Side-chain swaps in a nanobody against a CopG family regulator

The target is a CopG family transcriptional regulator from Deinococcus.

Target sequence: MTQVKFGRHLHEKPPFEINDLTFSGLPLSLAEERRLATSGEGETEADLMNAVLDALAEVLNARAQGRHVDAGWLTENLAPADVEGILDYLRTGTAS

Starting nanobody binder, numbered sequentially along the chain: EVQLVESGGGLVQAGGSLRLSCVASGITVFFNPIAWYRQPPGNERDWVATIKLFTTEYADSVKGRFTVSRDNAKNTLYLQMNSLEPEDTATYYCWDKVNNIWGQGTLVTVSS

This is the structural model for those sequences.
């Protein structure tokens, strides 16, 4: 009889790359979801985007298998659609 | 403490337009994927549209007639509904998928 198990590590997805950097596919935690959900409370759209990219960098760095990234690096290396794609991957696991 | 509050519903004649609002607190409308759903009288909730950071998706039944936009300063989403049909009669809800939070809804009635 198989025991029922819980824990987000049991749902880890394949690692993924951004350019030459590799990140684990560990799903977002509830704490990370909350951090992201409150990140855009800035005064201008530029401030909102920077806050989102700072939060995304934190999430990525928790998964980094090599160098860490920051918002500046993400701005240079991600297209707008990639931000949504990474978040969808860490939530749904449909992009392999 | 995530809250979503819809408003702007009412009675409108077929062919008319309405703009619904969804005011958010505890989350931002800029980042968080938020969806519009509607529940026709006596029926299940149907997906209408979803807005994400850079993309917006629409159900085929509303594509070309409905538009979602946001005002980040007011932390508010809008649903602009044009060319309304009697079949659009429903209670309209916004939904925060990540936190699974629904608003209380706003009623739209389209008369012929």
């Amino acid at each position: 009889m198989t025991q029922v198990k819980f824990g987000r590590h049991l749902h880890e997805k394949p690692p993924f790359e951004i350019n030459d950097l590799t990140f684990s596919g560990l799903p977002l935690s509830l704490a990370e979801e909350r951090r992201l959900a409150t990140s855009g409370e800035g005064e201008t759209e530029a401030d909102l985007m920077n806050a989102v990219l700072d939060a995304l960098a934190e999430v990525l760095n928790a998964r980094a298998q090599g160098r860490h990234v920051d918002a500046g690096w993400l701005t240079e290396n991600l297209a707008p659609a990639d931000v949504e794609g990474i978040l969808d991957y860490l939530r749904t696991g449909t992009a392999s | 403490e995530v809250q979503l509050v819809e408003s702007g519903g009412g009675l409108v004649q077929a062919g008319g337009s309405l703009r619904l609002s969804c005011v958010a607190s505890g989350i931002t409308v800029f980042f968080n994927p938020i969806a519009w759903y509607r529940q026709p009288p006596g029926n299940e909730r149907d997906w209408v549209a979803t807005i994400k950071l850079f993309t917006t998706e629409y159900a085929d039944s509303v594509k070309g007639r409905f538009t979602v936009s946001r005002d980040n300063a007011k932390n508010t989403l809008y649903l602009q509904m044009n060319s309304l049909e009697p079949e659009d009669t429903a209670t309209y809800y916004c939904w925060d998928k990540v936190n699974n939070i629904w608003g209380q809804g706003t009623l739209v009635t389209v008369s012929s």

All structures and binding effects described here are computed predictions, not measurements.

Problem: What happens with F30Y in the binder's CDR1 and V98I in CDR3?

Solution: The modelled interface improves greatly, and both swaps are kept. The starting binder has no reliable placement on the target. Now Tyr30 lies against the target's helical Glu45, Leu48, Met49 and Val52, hydrogen-bonding to Glu45, while Ile98 meets target Arg91. Tyrosine offers a ring for nonpolar neighbours and a hydroxyl for the acid, but this trial cannot apportion credit between the swaps.

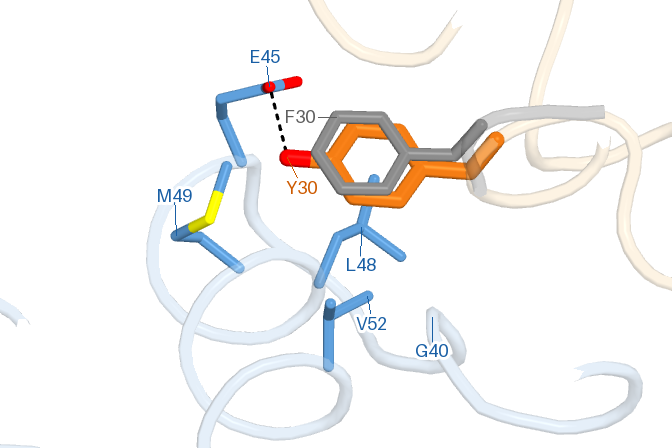
F30Y beside target Glu45, Leu48, Met49 and Val52, with the old side chain gray, the new one orange and target residues blue. In every panel, a dashed line is a polar contact in that particular model; only those that persist from model to model count as bonds in the text.

Problem: How does the best design so far respond to F54Q in CDR2 with K97R in CDR3?

Solution: The predicted effect is strongly negative, so neither stays. Phe54 had rested on target Met49, Pro80 and Val83, while Lys97 only grazed target Ser96. The variant cannot be placed with confidence, leaving the cause open.

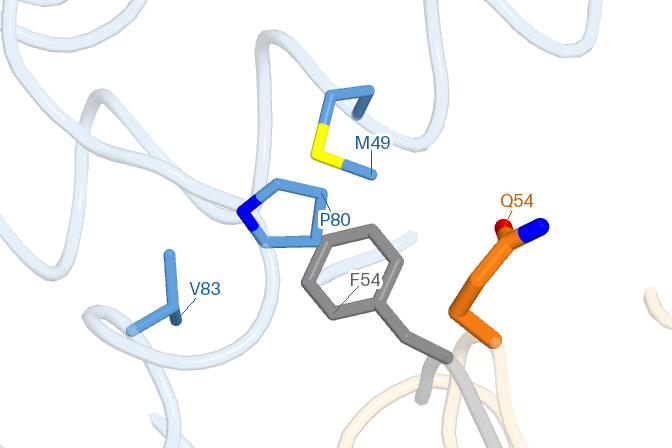
F54Q overlaid on the earlier pose, near target Met49, Pro80 and Val83.

Problem: What comes of combining Y30V with L53F in CDR2?

Solution: The modelled interface deteriorates sharply, and the pair is dropped. No dependable pose remains. Valine lacks the reach and hydroxyl that Tyr30 brought to target Glu45 and its neighbours. Leu53 had bonded to target Glu84 through its backbone, which a bulkier side chain might displace. Either swap could be responsible.

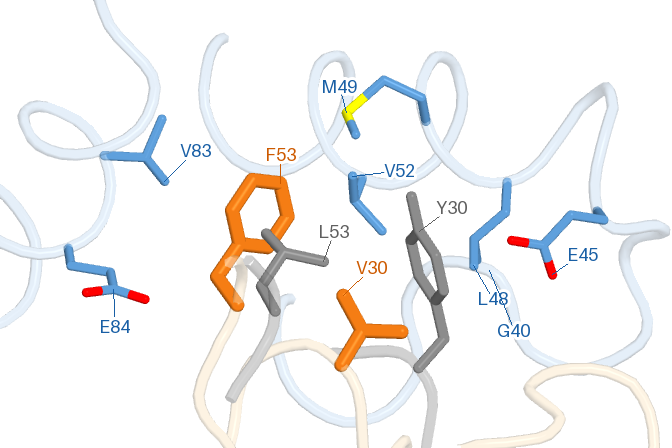
Y30V and L53F among target Glu45, Leu48, Met49, Val52, Val83 and Glu84.

Problem: What does N32Q in CDR1 do?

Solution: Its predicted effect is positive, and it joins the best design so far. Asn32 touched target Ala37 and hydrogen-bonded to its backbone. The longer Gln32 keeps the touch but loses the bond. Elsewhere, binder Thr55 gains backbone and side-chain hydrogen bonds to target Glu84, so the benefit may come from a shift in how the binder sits.

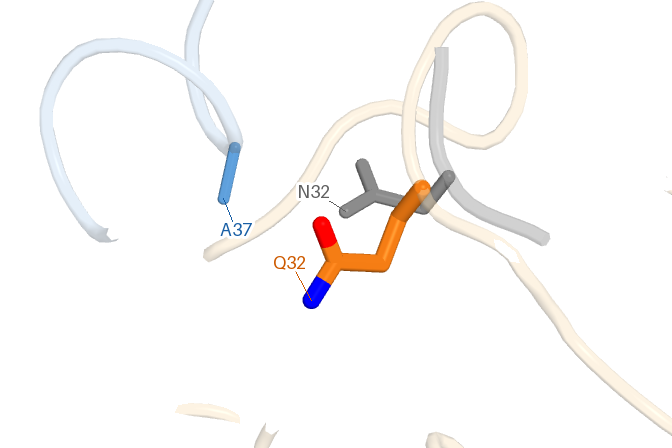
N32Q next to target Ala37.

Problem: How does Y30H compare with the best design so far?

Solution: The modelled interface deteriorates, and tyrosine stays. Tyr30 covered target Gly40, Glu45, Leu48, Met49 and Val52; His30 reaches only Leu48 and loses the hydrogen bond to Glu45. Binder Thr28 gains contacts with target Ala37 and Glu41, and binder Leu53 with Met49, but these apparently cannot make up for the smaller, more polar ring.

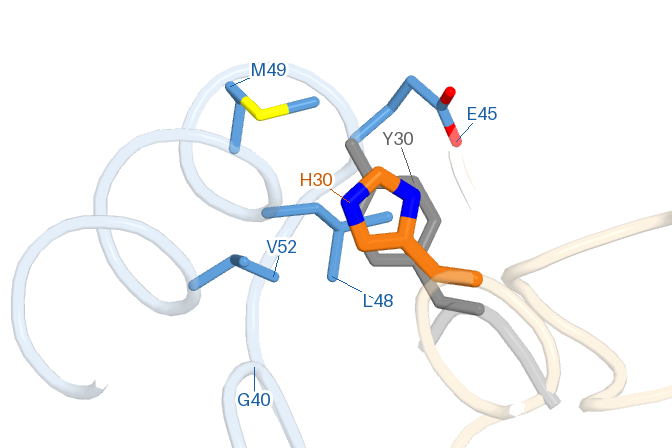
Y30H with target Gly40, Glu45, Leu48, Met49 and Val52.

Problem: With Gln32 now in the binder, what do F54Q and K97R do?

Solution: The predicted effect is again strongly negative, and both are discarded. This time there is a pose to inspect. Gln54 retains the backbone hydrogen bond to target Glu84 and touches Pro80 and Ala81, but gives up Phe54's packing on Met49, Val83 and Glu84. Arg97 only skims the target's tail, where Lys97 rested on Ala95. CDR1 also rearranges, both gaining and losing contacts, so no single cause stands out.

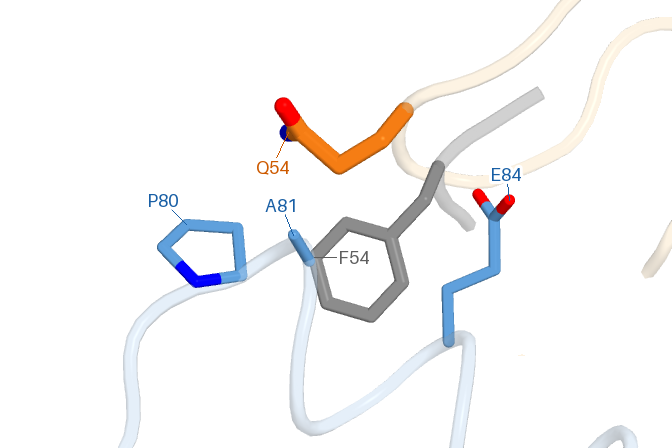
F54Q near target Pro80, Ala81 and Glu84, with the old binder overlaid on the new pose.

Problem: What is the result of making F31I, I34L, F54Q and K97I together?

Solution: The modelled interface improves, and all four carry forward. Ile31 keeps Phe31's contacts with target Ala37 and Val52 but not Leu36 or Leu87. Neither isoleucine nor leucine at binder position 34 steadily touches the target, and Ile97, like the lysine before it, rests on target Ala95.

Gln54 hydrogen-bonds to the backbone of target Pro80 and Glu84, which a phenylalanine ring cannot do, and lies against Ala81 and Glu84. Binder Leu53 takes up Met49 and Val83, formerly covered by Phe54, and binder Pro33 meets target Arg91. Glutamine at 54 is thus workable in this company, though no swap can be credited alone.

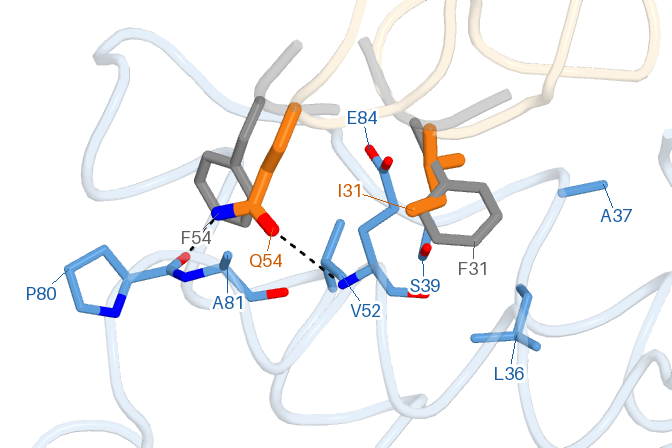
F54Q and F31I with target Leu36, Ala37, Val52, Pro80, Ala81 and Glu84.

Problem: What follows from Y30K?

Solution: A large negative effect is predicted, so the swap is rejected. Lysine could in principle pair with target Glu45, yet the binder no longer finds a convincing pose. Tyr30 also covered target Leu48, Met49 and Val52, and a flexible, charged chain probably suits that greasy surface poorly.

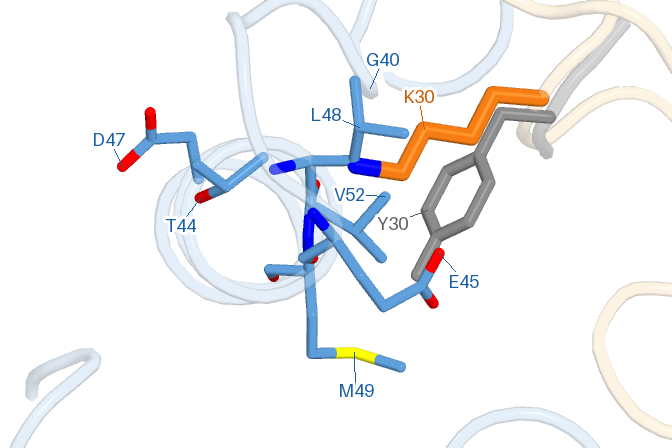
Y30K overlaid on the earlier pose, near target Glu45, Leu48, Met49 and Val52.

Problem: How does the binder fare with L53R?

Solution: The modelled interface deteriorates severely, and leucine is retained. Leu53 sat against target Met49 and Val83, both nonpolar; with arginine, the binder's placement becomes uncertain. A long, charged side chain is likely a poor match there, even with target Glu84 nearby.

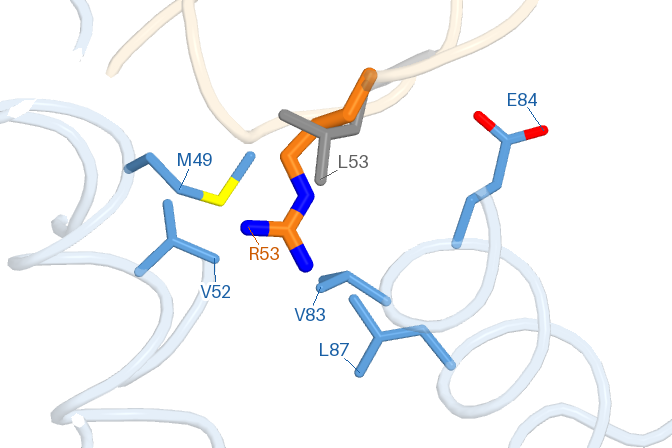
L53R overlaid on the earlier pose, among target Met49, Val52, Val83, Glu84 and Leu87.

Problem: What about L53V together with T55K?

Solution: The predicted effect is strongly negative, and neither is adopted. No trustworthy pose emerges. Valine may be too short to reach target Met49 and Val83 as Leu53 did. Lysine removes the hydroxyl of Thr55, a residue that pressed against target Glu84 and hydrogen-bonded to it. The two possible costs cannot be separated.

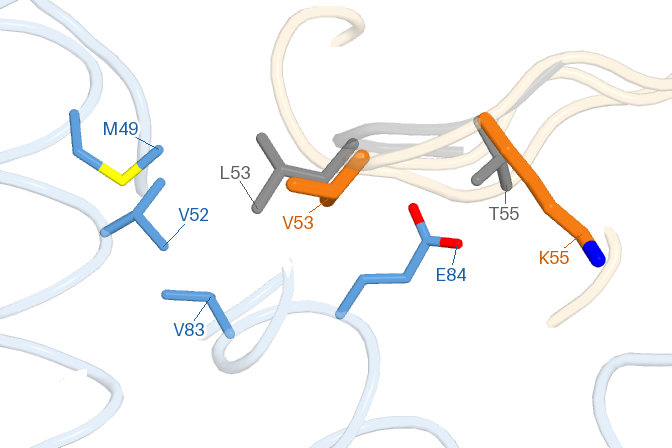
L53V and T55K overlaid on the earlier pose, with target Met49, Val52, Val83 and Glu84.

Problem: What does K52R in CDR2 change?

Solution: The modelled interface deteriorates greatly, so lysine stays. Binder Lys52 lay against target Glu84 and formed a salt bridge with Asp88. Arg52 keeps both contacts and adds a salt bridge to Glu84, while the backbone of binder Leu53 gains a hydrogen bond to that same residue. These contacts do not explain the result, a reminder that a richer set need not mean a better design.

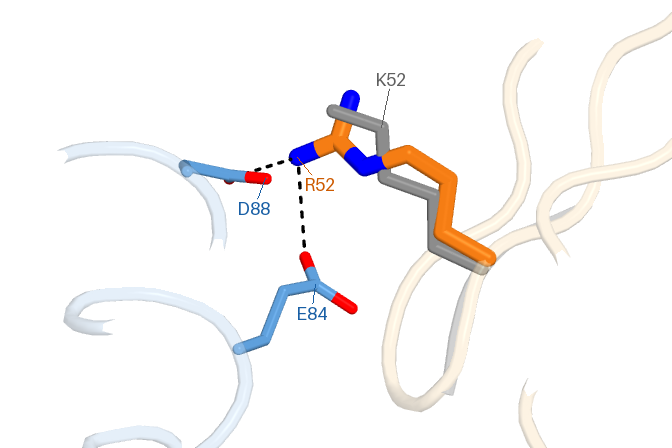
K52R facing target Glu84 and Asp88.

Problem: And what does K52H do at the same position?

Solution: Here too the predicted effect is strongly negative, and the swap is set aside. The model cannot settle on a pose. Histidine is shorter than lysine and mostly neutral, so it probably cannot sustain the salt bridge to target Asp88. Since arginine also fared badly, charge alone cannot account for the preference for lysine.

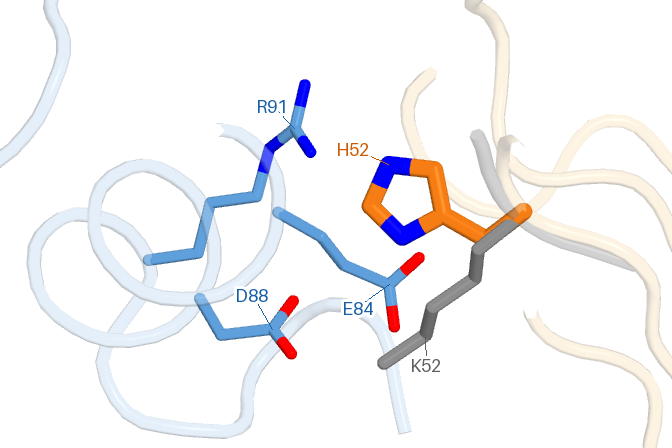
K52H overlaid on the earlier pose, near target Glu84, Asp88 and Arg91.

Problem: What happens when P33L in CDR1 accompanies L53P?

Solution: The modelled interface deteriorates sharply, and both are dropped. Binder Pro33 had touched target Arg91, and Leu53 target Met49 and Val83; the variant has no reliable placement. Removing one proline and adding another could reshape both loops, but their effects are entangled here.

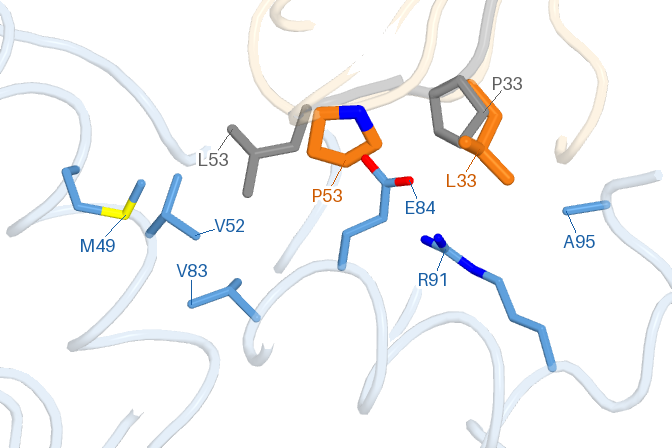
L53P and P33L overlaid on the earlier pose, with target Met49, Val83, Glu84 and Arg91.

Problem: How do I27W, Y30M, L53Y and Q54Y perform as a set?

Solution: Their predicted effect is strongly negative, and none is kept. No credible pose is found. Large rings replace Ile27 beside target Ala37, Leu53 beside Met49 and Val83, and Gln54 beside Pro80, Ala81 and Glu84. Met30, meanwhile, lacks Tyr30's hydroxyl for target Glu45. Crowding and lost hydrogen bonds are both plausible causes.

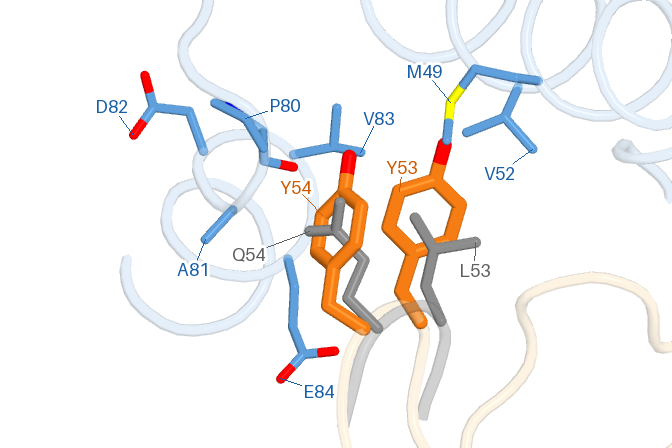
Q54Y and L53Y overlaid on the earlier pose, near target Met49, Pro80, Ala81, Val83 and Glu84.

Problem: What does P33L do by itself?

Solution: The modelled interface deteriorates greatly, and proline remains. This swap alone is enough to leave the binder without a dependable pose. Leucine is nonpolar too, so Pro33's value may lie in its compact fit against target Arg91 or its restraint of the CDR1 backbone.

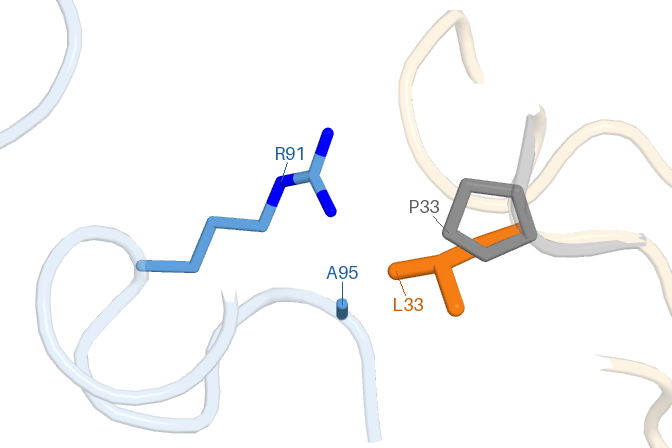
P33L overlaid on the earlier pose, beside target Arg91 and Ala95.

Problem: What is the effect of I98Y?

Solution: The predicted effect is strongly negative, so isoleucine stays. Ile98 lay against target Glu33 and Arg91. Tyr98 keeps Arg91 but exchanges Glu33 for Ala95, and binder Pro33 loses its contact with Arg91. The larger ring may disturb how the two binder residues fit around that arginine.

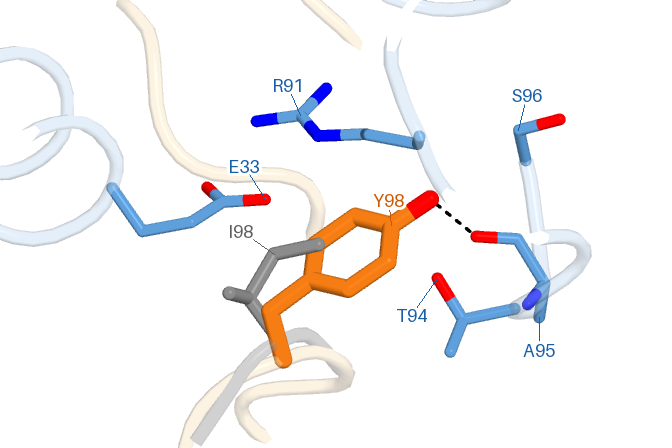
I98Y with target Glu33, Arg91 and Ala95.

The best design overall carries F30Y, F31I, N32Q, I34L, F54Q, K97I and V98I. Its modelled interface is confidently placed and greatly improved over the start.

Final sequence: EVQLVESGGGLVQAGGSLRLSCVASGITVYIQPLAWYRQPPGNERDWVATIKLQTTEYADSVKGRFTVSRDNAKNTLYLQMNSLEPEDTATYYCWDIINNIWGQGTLVTVSS

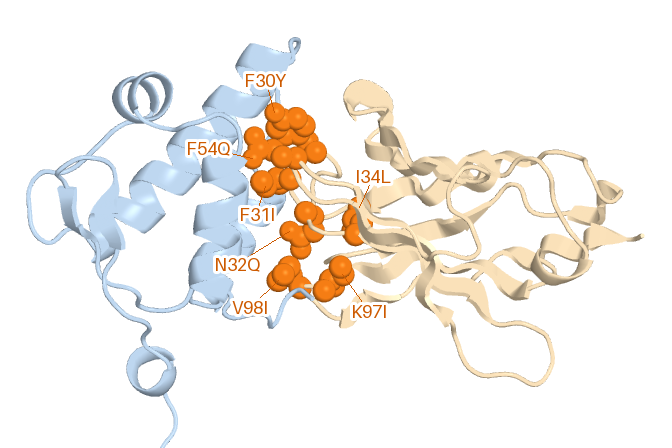
The final complex, with the target pale blue, the binder pale orange and side chains that differ from the start as orange spheres.

For this target, the predictions favor nonpolar cover over Leu48, Met49, Val52 and Val83, with polar partners for the nearby acids. Binder position 30 does best with tyrosine, which supplies both cover and a hydrogen bond to target Glu45. Position 53 prefers a medium-sized hydrophobe, leucine, against target Met49 and Val83.

Around target Glu84 and Asp88, the favored binder has lysine at 52, with Gln54 and Thr55 providing hydrogen bonds. Its Ile27, Thr28, Ile31 and Gln32 gather around target Ala37, the compact Pro33 and Ile98 meet target Arg91, and Ile97 rests on target Ala95. Of these, Ile27, Thr28, Ile31, Gln54, Thr55 and Ile97 were never tested in isolation.

The predictions argue against histidine or lysine at binder position 30, leucine at 33, arginine or histidine at 52, arginine at 53 and tyrosine at 98. Extra positive charge near the target's acids brings no predicted gain in these trials; fit appears to matter more.